# Design review: a nanobody against a UPF0033 domain-containing protein

The surface that this nanobody covers is mostly helical, with exposed hydrophobic side chains, an arginine and several glutamates. It belongs to a UPF0033 domain-containing protein from Rhodospirillales, and the sequence here may be a single domain of that protein.

Target sequence: MTIEKKHFLDITADVCPMTFVKTRLLIEKMSSGENAEIRLVGAEPIENVPASVRELGHTVLKIEPEEQDSKSGDNIVHLLTIHKN

Starting nanobody: QVQLQESGGGSVQAGGSLRLSCVASGSISRIFITDWYRQAPGKQRELVAGIYPGGVTLYGDFVKGRFTISRDNAKNTVYLQMDSLKPEDTAVYYCAAFGRGRGGRPRLYWGHGTQVTVSS

Computed backbone of the complex, before any changes:
Amino acid sequence: MTIEKKHFLDITADVCPMTFVKTRLLIEKMSSGENAEIRLVGAEPIENVPASVRELGHTVLKIEPEEQDSKSGDNIVHLLTIHKN
Amino acid sequence: QVQLQESGGGSVQAGGSLRLSCVASGSISRIFITDWYRQAPGKQRELVAGIYPGGVTLYGDFVKGRFTISRDNAKNTVYLQMDSLKPEDTAVYYCAAFGRGRGGRPRLYWGHGTQVTVSS
């Protein structure tokens, strides 16, 4: 049995650099092959948190608005799914 | 660009101490976080310690109070004081800096590493 998703982080109340700090701490606690979901909001985290995950050598699986009926925008909470390589 | 240079590695007996230094140069005003990582042969790279804005520090669980990270802003240097060293601390220790690169995007910078060897 593969355990693929065990991790969740909510950084919707955080701003740079704490968004990066918490994302890095999350990744350091994960094992290779595991996934995590990260709640984030705002133009800067939506752009840069996924970019930071890729810079650390991991995979962004998807990022999408948490509410499917919402229009896209940086003031809408997004759910980022990452995979630790 | 940011360049990181580690120093202070070497060989020491178990129970001994070493102090690692990481000197940053280049566009260092864009650095938010400076860390020490280590990688032993056959193991994954793991966080040893990090120092964050406002002087906040975090440590990997295996450190258990034996190591201390600190920063001297006047010298653009981050230190790792390692006390009570054990053979399992044998690894290459890497300085890493995380900040904004060209264009404001996040960028991770790595040093070349310094070897720490702890013998029984």

Nothing has been assayed; every structure and every effect on binding is a model's prediction. Numbering runs sequentially along each chain, without an antibody scheme. All replacements are in the binder, and each mutant is built on the running best, initially the starting nanobody.

## 1. Positions 32, 33 and 98

The replacements are F to Y at position 32, I to D at position 33 and F to E at position 98. In CDR1, F32 rests on target C16, P17 and F20, and I33 on target V21. In CDR3, F98 covers target F20 and S52.

Assessed for binding, the mutant is predicted to hold the target less strongly than the running best. The model cannot place it reliably. Putting acids against hydrophobic surface is a plausible cost, though no single replacement can be blamed.

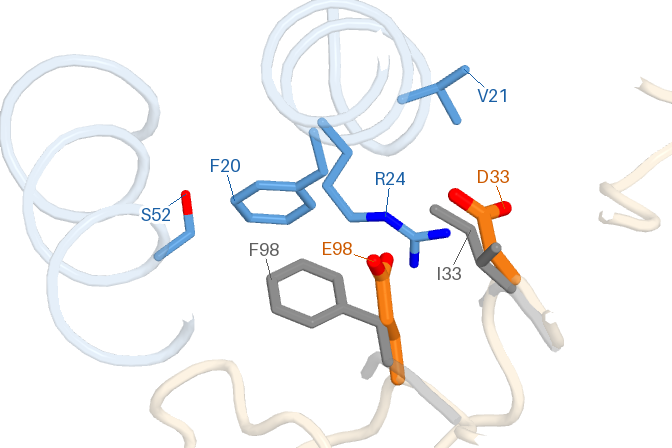
F to E at position 98 and I to D at position 33 are overlaid on the earlier pose, with old side chains gray, new ones orange, and target F20, V21, R24 and S52 blue. Here and below, any dashes link polar atoms that lie close in one sampled model; some don't hold up in repeat predictions, and the text doesn't count them.

## 2. Positions 105, 106 and 108

CDR3 takes R to G at position 105, P to L at position 106 and L to Q at position 108. Binder R105 forms a salt bridge with target E47, and binder P106 sits against target F20, N48, A51 and S52. Binder L108 leans on target E55 and hydrogen-bonds to it through the backbone.

One would expect this mutant to bind more weakly than the running best. Its pose is uncertain, and losing the charge pair or the proline's fit could each contribute.

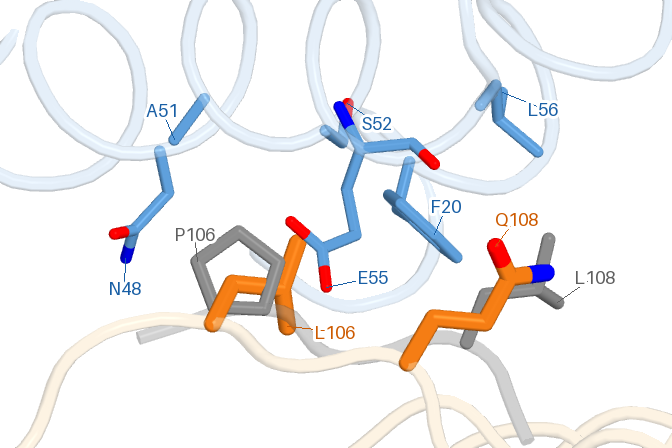
P to L at position 106 and L to Q at position 108 appear with target F20, N48, S52 and E55.

## 3. Positions 32, 35 and 52

This mutant combines F to L at position 32, D to T at position 35 and Y to E at position 52. Binder F32 touches target C16, P17 and F20, binder D35 pairs with target R24, and binder Y52 lies on target V21.

Together they yield a looser predicted binder, with no dependable pose. Threonine cannot keep the salt bridge, and glutamate probably suits a valine neighbour poorly, but the effects are not separated.

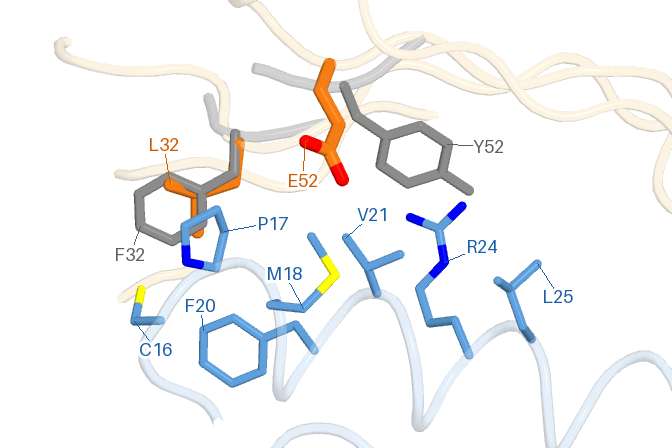
F to L at position 32 and Y to E at position 52 are laid onto the earlier pose beside target C16, P17, F20 and V21.

## 4. Positions 53 and 58

CDR2 receives P to T at position 53 and L to M at position 58. The proline contacts target P17, and the leucine target L25.

With both applied, binding is predicted to be enhanced, and this becomes the running best. Binder T53 only grazes target P17, while binder M58 spans target L25 and E28. Binder Y37 gains a hydrogen bond to target R24. Methionine's longer reach may help, as may a loop freed of proline.

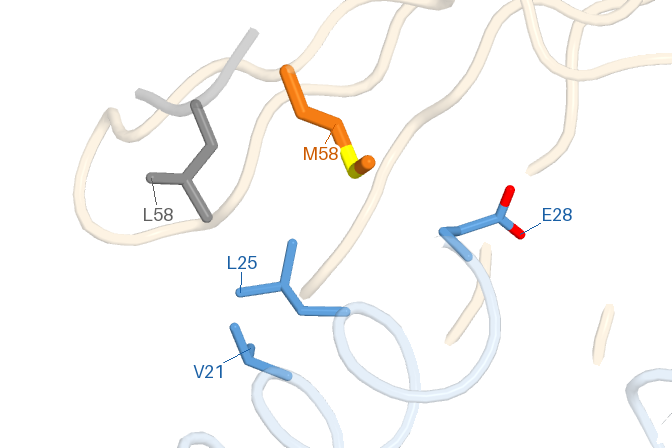
L to M at position 58 is shown with target V21, L25 and E28.

## 5. Position 106

P to L at position 106 now comes alone. The proline nestles against target F20, N48, A51 and S52.

In the model, this mutant binds less strongly than the running best, and its placement is unresolved. Proline's compact ring probably fits this spot, or shapes CDR3, in a way that leucine cannot.

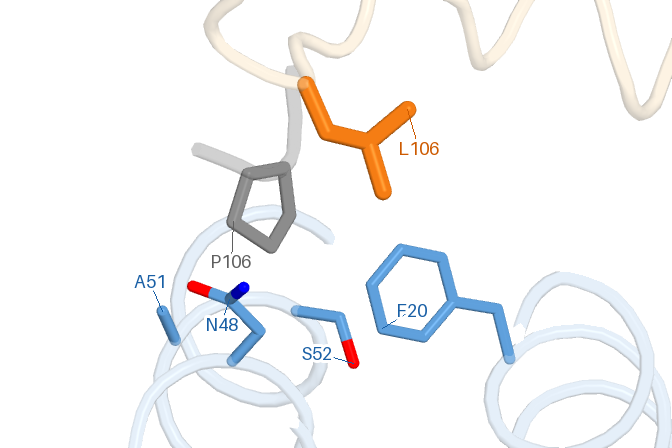
P to L at position 106 is superimposed on the earlier pose near target F20, N48, A51 and S52.

## 6. Positions 32, 100 and 104

The replacements are F to P at position 32, R to F at position 100 and G to D at position 104. Binder F32 lies on target P17 and F20. Binder R100 touches target C16 and pairs with target E44, while binder G104 skims target N48.

One would expect weaker binding than with the running best. Binder P32 retains only target P17, binder F100 hardly reaches target C16, and binder D104 finds no stable partner. Binder P106 also leaves target A51 and S52, and binder L108 loses its backbone bond to target E55, suggesting a disturbance that spreads along CDR3.

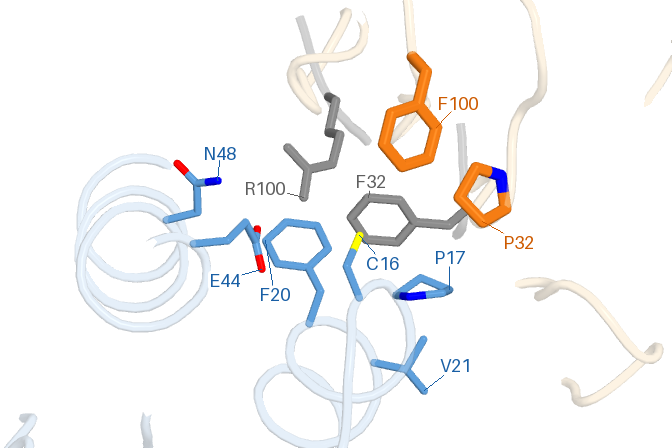
F to P at position 32 and R to F at position 100 appear with target C16, P17, F20 and E44.

## 7. Position 35

The replacement is D to M at position 35, where the aspartate forms a salt bridge with target R24.

Applied to this binder, it yields much looser predicted binding. No reliable pose emerges. The likely reason is that neutral methionine leaves the target's arginine without its countercharge.

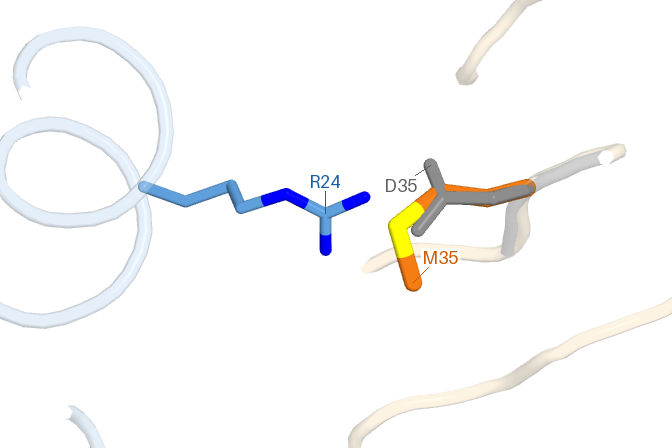
D to M at position 35 is laid onto the earlier pose beside target R24.

## 8. Position 35

The same aspartate, paired with target R24, now undergoes D to E at position 35.

With this applied, modelled binding is enhanced, and the mutant becomes the running best. Binder E35 keeps the salt bridge. Its extra methylene may ease the geometry in this setting, although the unchanged contacts do not explain the gain.

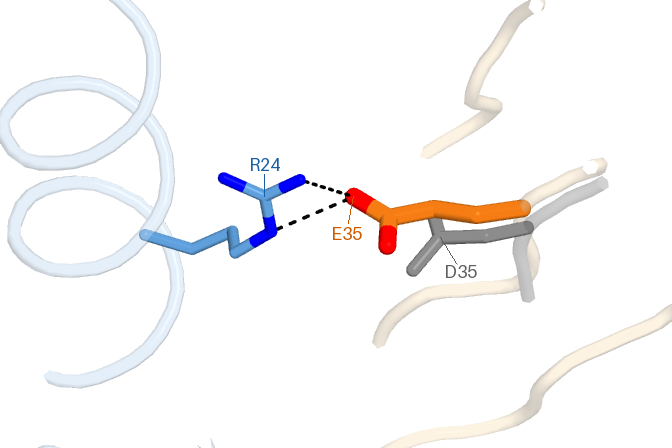
D to E at position 35 is shown with target R24.

## 9. Position 33

This mutant carries I to L at position 33. The isoleucine lies against target V21 and R24.

The mutant is computed to bind more strongly than the running best and takes its place. The pose shifts, bringing binder L33 onto target F20. Binder E35 adds packing against target R24, binder R45 hydrogen-bonds to the backbone of target L56, and the backbone of binder L47 bonds to target E28. Binder F32 leaves target C16 and P17, and binder Y37 releases target R24. The benefit may come from this overall reseating.

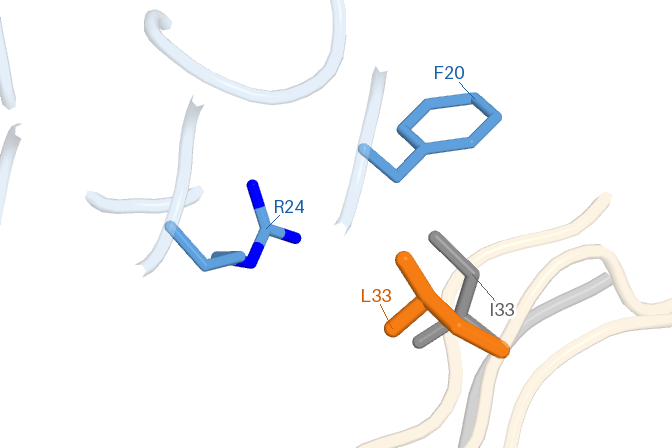
I to L at position 33 appears with target F20 and R24, with the old binder laid onto the new pose.

## 10. Positions 33, 35 and 52

The replacements are L to Y at position 33, E to D at position 35 and Y to H at position 52. Binder L33 touches target F20, binder E35 lies along and pairs with target R24, and binder Y52 covers target P17, F20 and V21.

One would expect this mutant to bind more tightly than the running best, and all three replacements carry forward. Binder Y33 contacts target F20, R24 and S52, hydrogen-bonding to the serine. Binder D35 keeps the salt bridge, while binder H52 rests on target P17 and V21 and hydrogen-bonds to target R24.

Binder T53, V56 and M58 gain packing on target P17, V21 and R24 respectively, though the hydrogen bonds from binder R45 and L47 go. Rings that combine packing with polar bonds plausibly suit this mixed surface, but no replacement can be credited alone.

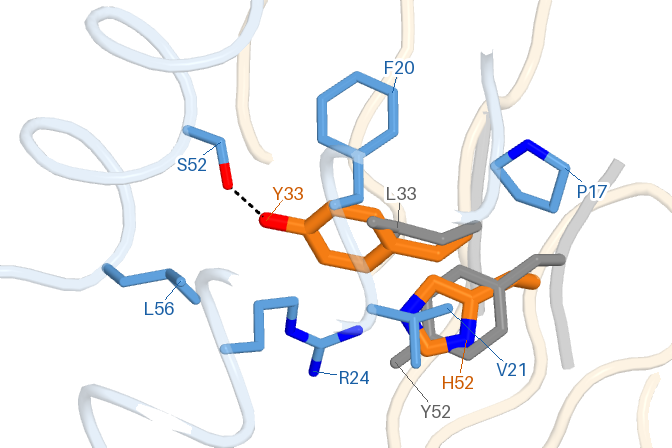
Y to H at position 52 and L to Y at position 33 appear with target P17, F20, V21, R24 and S52.

## 11. Positions 33 and 52

Here Y to V at position 33 accompanies H to Y at position 52. Binder Y33 covers target F20 and R24 and bonds to target S52. Binder H52 covers target P17 and V21 and bonds to target R24.

The pair yields a far looser binder in the prediction. In a shifted pose, binder V33 merely brushes target V21 and R24, and binder Y52 retains only target V21. Reduced packing and the missing hydrogen bonds probably share the blame.

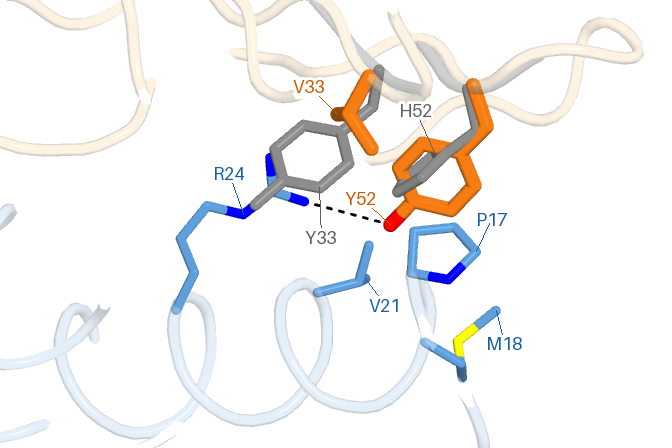
H to Y at position 52 and Y to V at position 33 appear near target P17, V21 and R24, with the old binder laid onto the new pose.

## 12. Position 98

The replacement is F to W at position 98. The phenylalanine sits against target F20, A51, S52 and E55.

With it applied, predicted binding is greatly reduced. Binder W98 reaches target F20, R24, S52, E55 and L56, but the pose moves. Binder Y33 loses its packing and hydrogen bond with target S52, and binder F32 leaves target N48. The larger ring seems to displace its neighbours, at a cost that new contacts elsewhere do not repay.

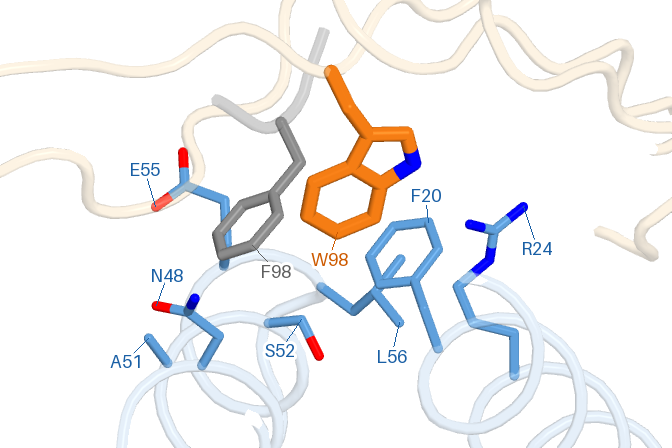
F to W at position 98 is shown among target F20, R24, S52, E55 and L56.

## 13. Position 108

This mutant has L to P at position 108. The leucine rests on target E55 and makes a backbone hydrogen bond to it.

The mutant is predicted to bind far less strongly than the running best, and no trustworthy pose is found. Proline lacks an amide hydrogen and restricts the backbone, so it may break that bond or distort CDR3.

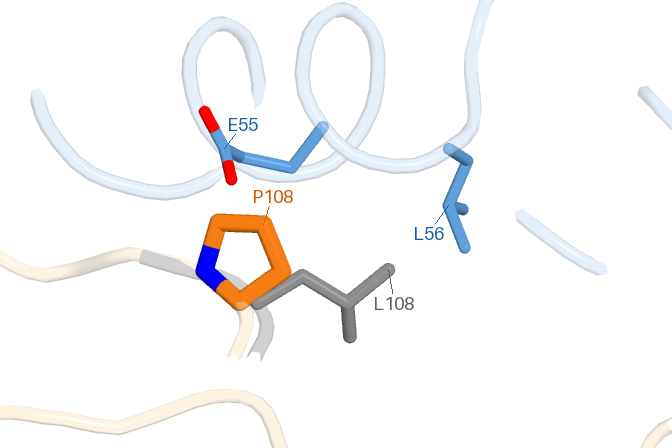
L to P at position 108 is overlaid on the earlier pose by target E55 and L56.

## 14. Position 108

L to V at position 108 alters the same leucine, with its packing and backbone bond to target E55.

One would expect weaker binding than with the running best. Binder V108 keeps both interactions and adds target L56, and the framework gains contacts. However, binder Y33, T53 and V56 lose packing on target S52, P17 and V21 respectively. Valine may draw the interface toward the framework at the expense of CDR1 and CDR2.

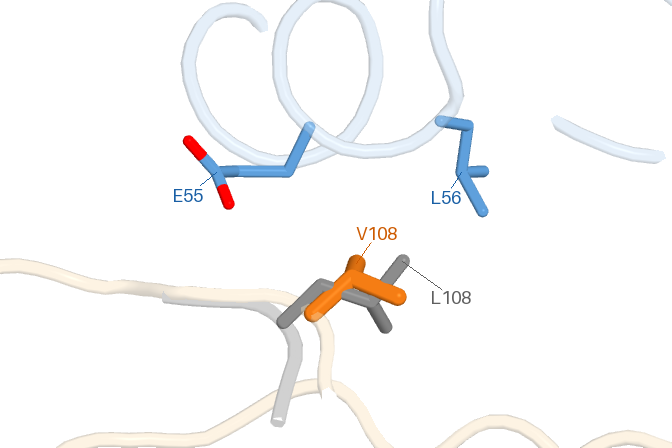
L to V at position 108 appears with target E55 and L56.

## 15. Positions 32 and 53

The replacements are F to L at position 32 and T to M at position 53. Binder F32 touches target F20 and N48, and binder T53 touches target P17.

They yield a looser modelled binder. Binder L32 keeps target F20 but not N48, and binder M53 meets target C16 instead of P17. Either the shorter reach of leucine or the redirected CDR2 contact could be responsible.

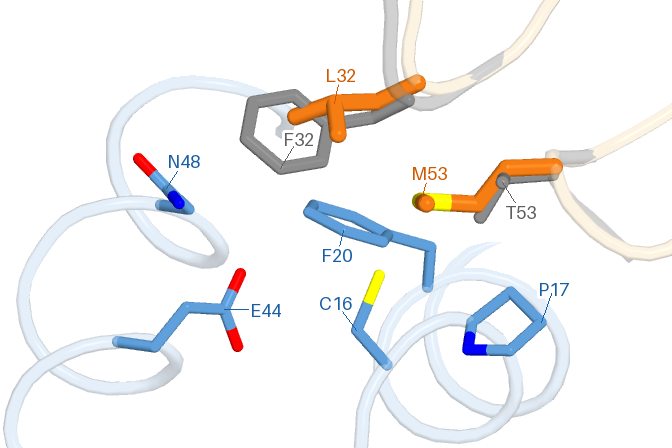
F to L at position 32 and T to M at position 53 appear with target C16, P17, F20 and N48.

## 16. Positions 53, 58 and 108

This mutant combines T to P at position 53, M to L at position 58 and L to M at position 108. The threonine contacts target P17, the methionine target R24 and L25, and the leucine target E55.

With these applied, binding is expected to be reduced. Binder P53 has no lasting contact, and binder L58 moves to target V21. Binder M108 preserves the interactions with target E55 and adds target L56. As in mutant 14, framework contacts grow while binder Y33 and V56 lose packing, so the CDR2 reversions may not be the sole cause.

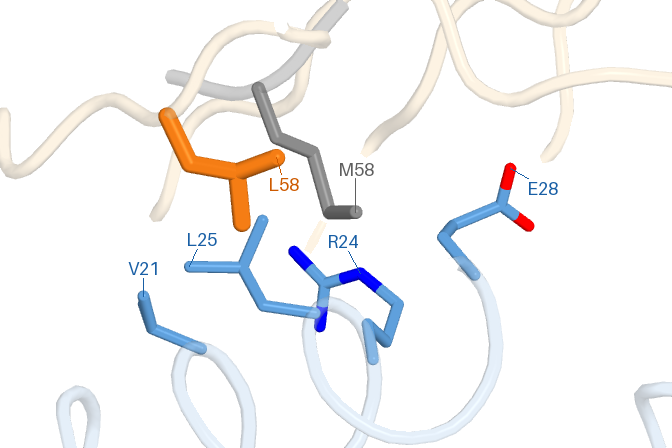
M to L at position 58 is shown with target V21, R24, L25 and E28.

## 17. Positions 56, 98 and 107

The replacements are V to A at position 56, F to Y at position 98 and R to T at position 107. Binder V56 rests on target V21, and binder F98 on target F20, A51, S52 and E55. Binder R107 just grazes that glutamate.

The mutant is computed to bind much less strongly than the running best. Without a credible pose the cause is uncertain, although crowding by the added hydroxyl at position 98 would agree with the tryptophan result.

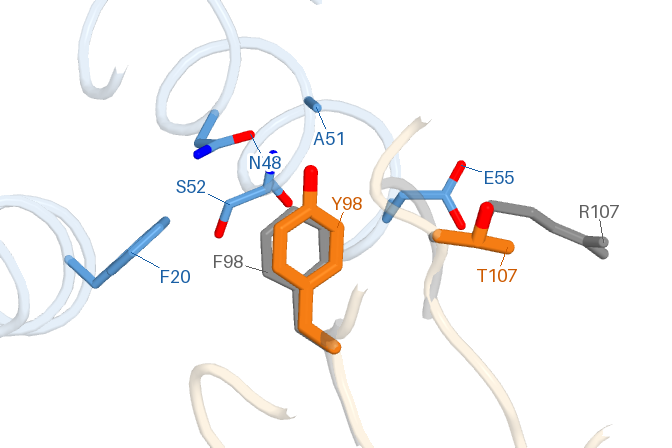
F to Y at position 98 and R to T at position 107 are laid onto the earlier pose near target F20, A51, S52 and E55.

## 18. Positions 33 and 108

Y to E at position 33 comes with L to N at position 108. The tyrosine engages target F20, R24 and S52, and the leucine target E55.

One would expect far weaker binding than with the running best. The nanobody adopts a different pose, where binder E33 forms a salt bridge with target R54 and binder N108 has no consistent partner. The new charge pair apparently cannot make up for the lost packing.

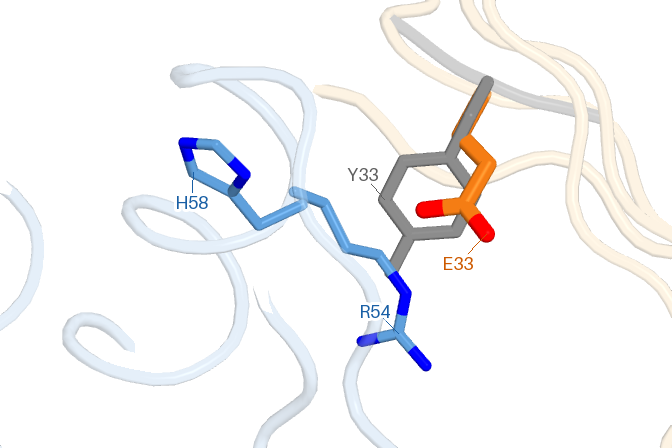
Y to E at position 33 appears with target R54 and H58, with the old binder laid onto the new pose.

## 19. Positions 32 and 33

CDR1 takes F to L at position 32 and Y to T at position 33. The phenylalanine touches target F20 and N48, and the tyrosine target F20, R24 and S52.

The pair yields a much looser predicted binder. Binder L32 retains target F20, binder T33 scarcely reaches target R24, and binder H52 loses its hydrogen bond to that arginine. Mutant 15 shares the leucine and suffers less, which points toward the missing tyrosine without isolating it.

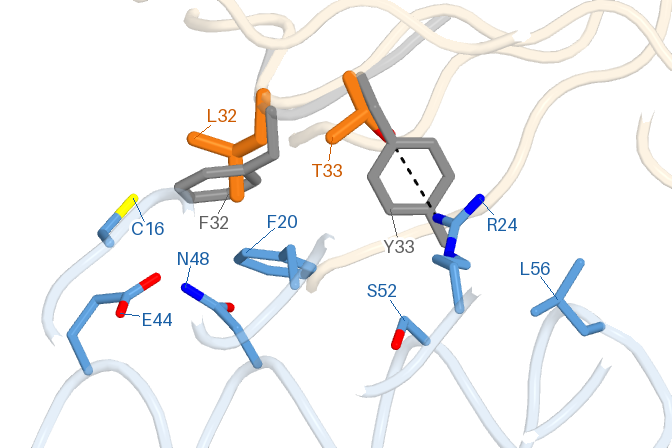
F to L at position 32 and Y to T at position 33 appear with target F20, R24, N48 and S52.

## The resulting design

The overall best is mutant 10, predicted to bind far better than the starting nanobody and modelled with a confident interface. Its net replacements are I to Y at position 33, Y to H at position 52, P to T at position 53 and L to M at position 58.

Final sequence: QVQLQESGGGSVQAGGSLRLSCVASGSISRIFYTDWYRQAPGKQRELVAGIHTGGVTMYGDFVKGRFTISRDNAKNTVYLQMDSLKPEDTAVYYCAAFGRGRGGRPRLYWGHGTQVTVSS

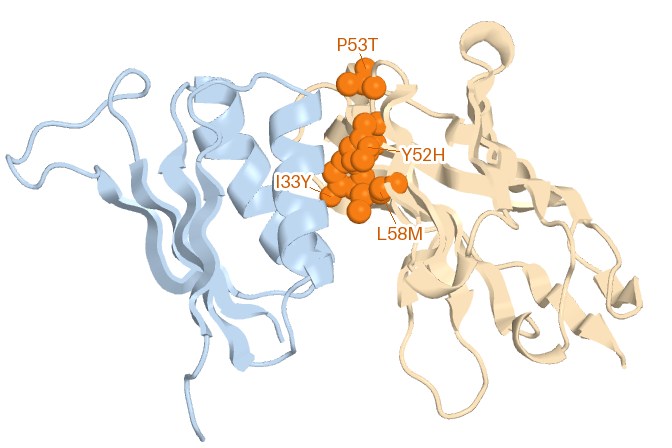
The whole final complex shows the target in pale blue and the binder in pale orange, with side chains that differ from the start as orange spheres.

## What this target wants from a binder

The predictions favor aromatic packing around target F20 and polar partners for target R24. Binder F32, Y33 and F98 surround the target's phenylalanine, with the tyrosine also bonding to target S52. Binder H52 and an acid at position 35 engage the arginine. Glutamate is preferred there in the only direct comparison with aspartate, yet the best design carries aspartate, so the charge is a firmer lesson than the length.

Around this centre, the favored CDR2 has T53, V56 and M58 covering target P17, V21 and L25 with uncharged side chains. In CDR3, R100 pairs with target E47, and leucine is preferred at position 108, packing against target E55 and bonding to it through the backbone. Proline is favored over leucine at position 106 in an earlier design, although it is not among the final contacts.

The predictions argue against removing the charge at position 35, enlarging the ring at position 98, or putting proline or valine at position 108. Small or acidic residues at position 33 also fare poorly, though always alongside other replacements. Extra framework contacts are a poor trade in these models when they cost the packing of binder Y33 and CDR2.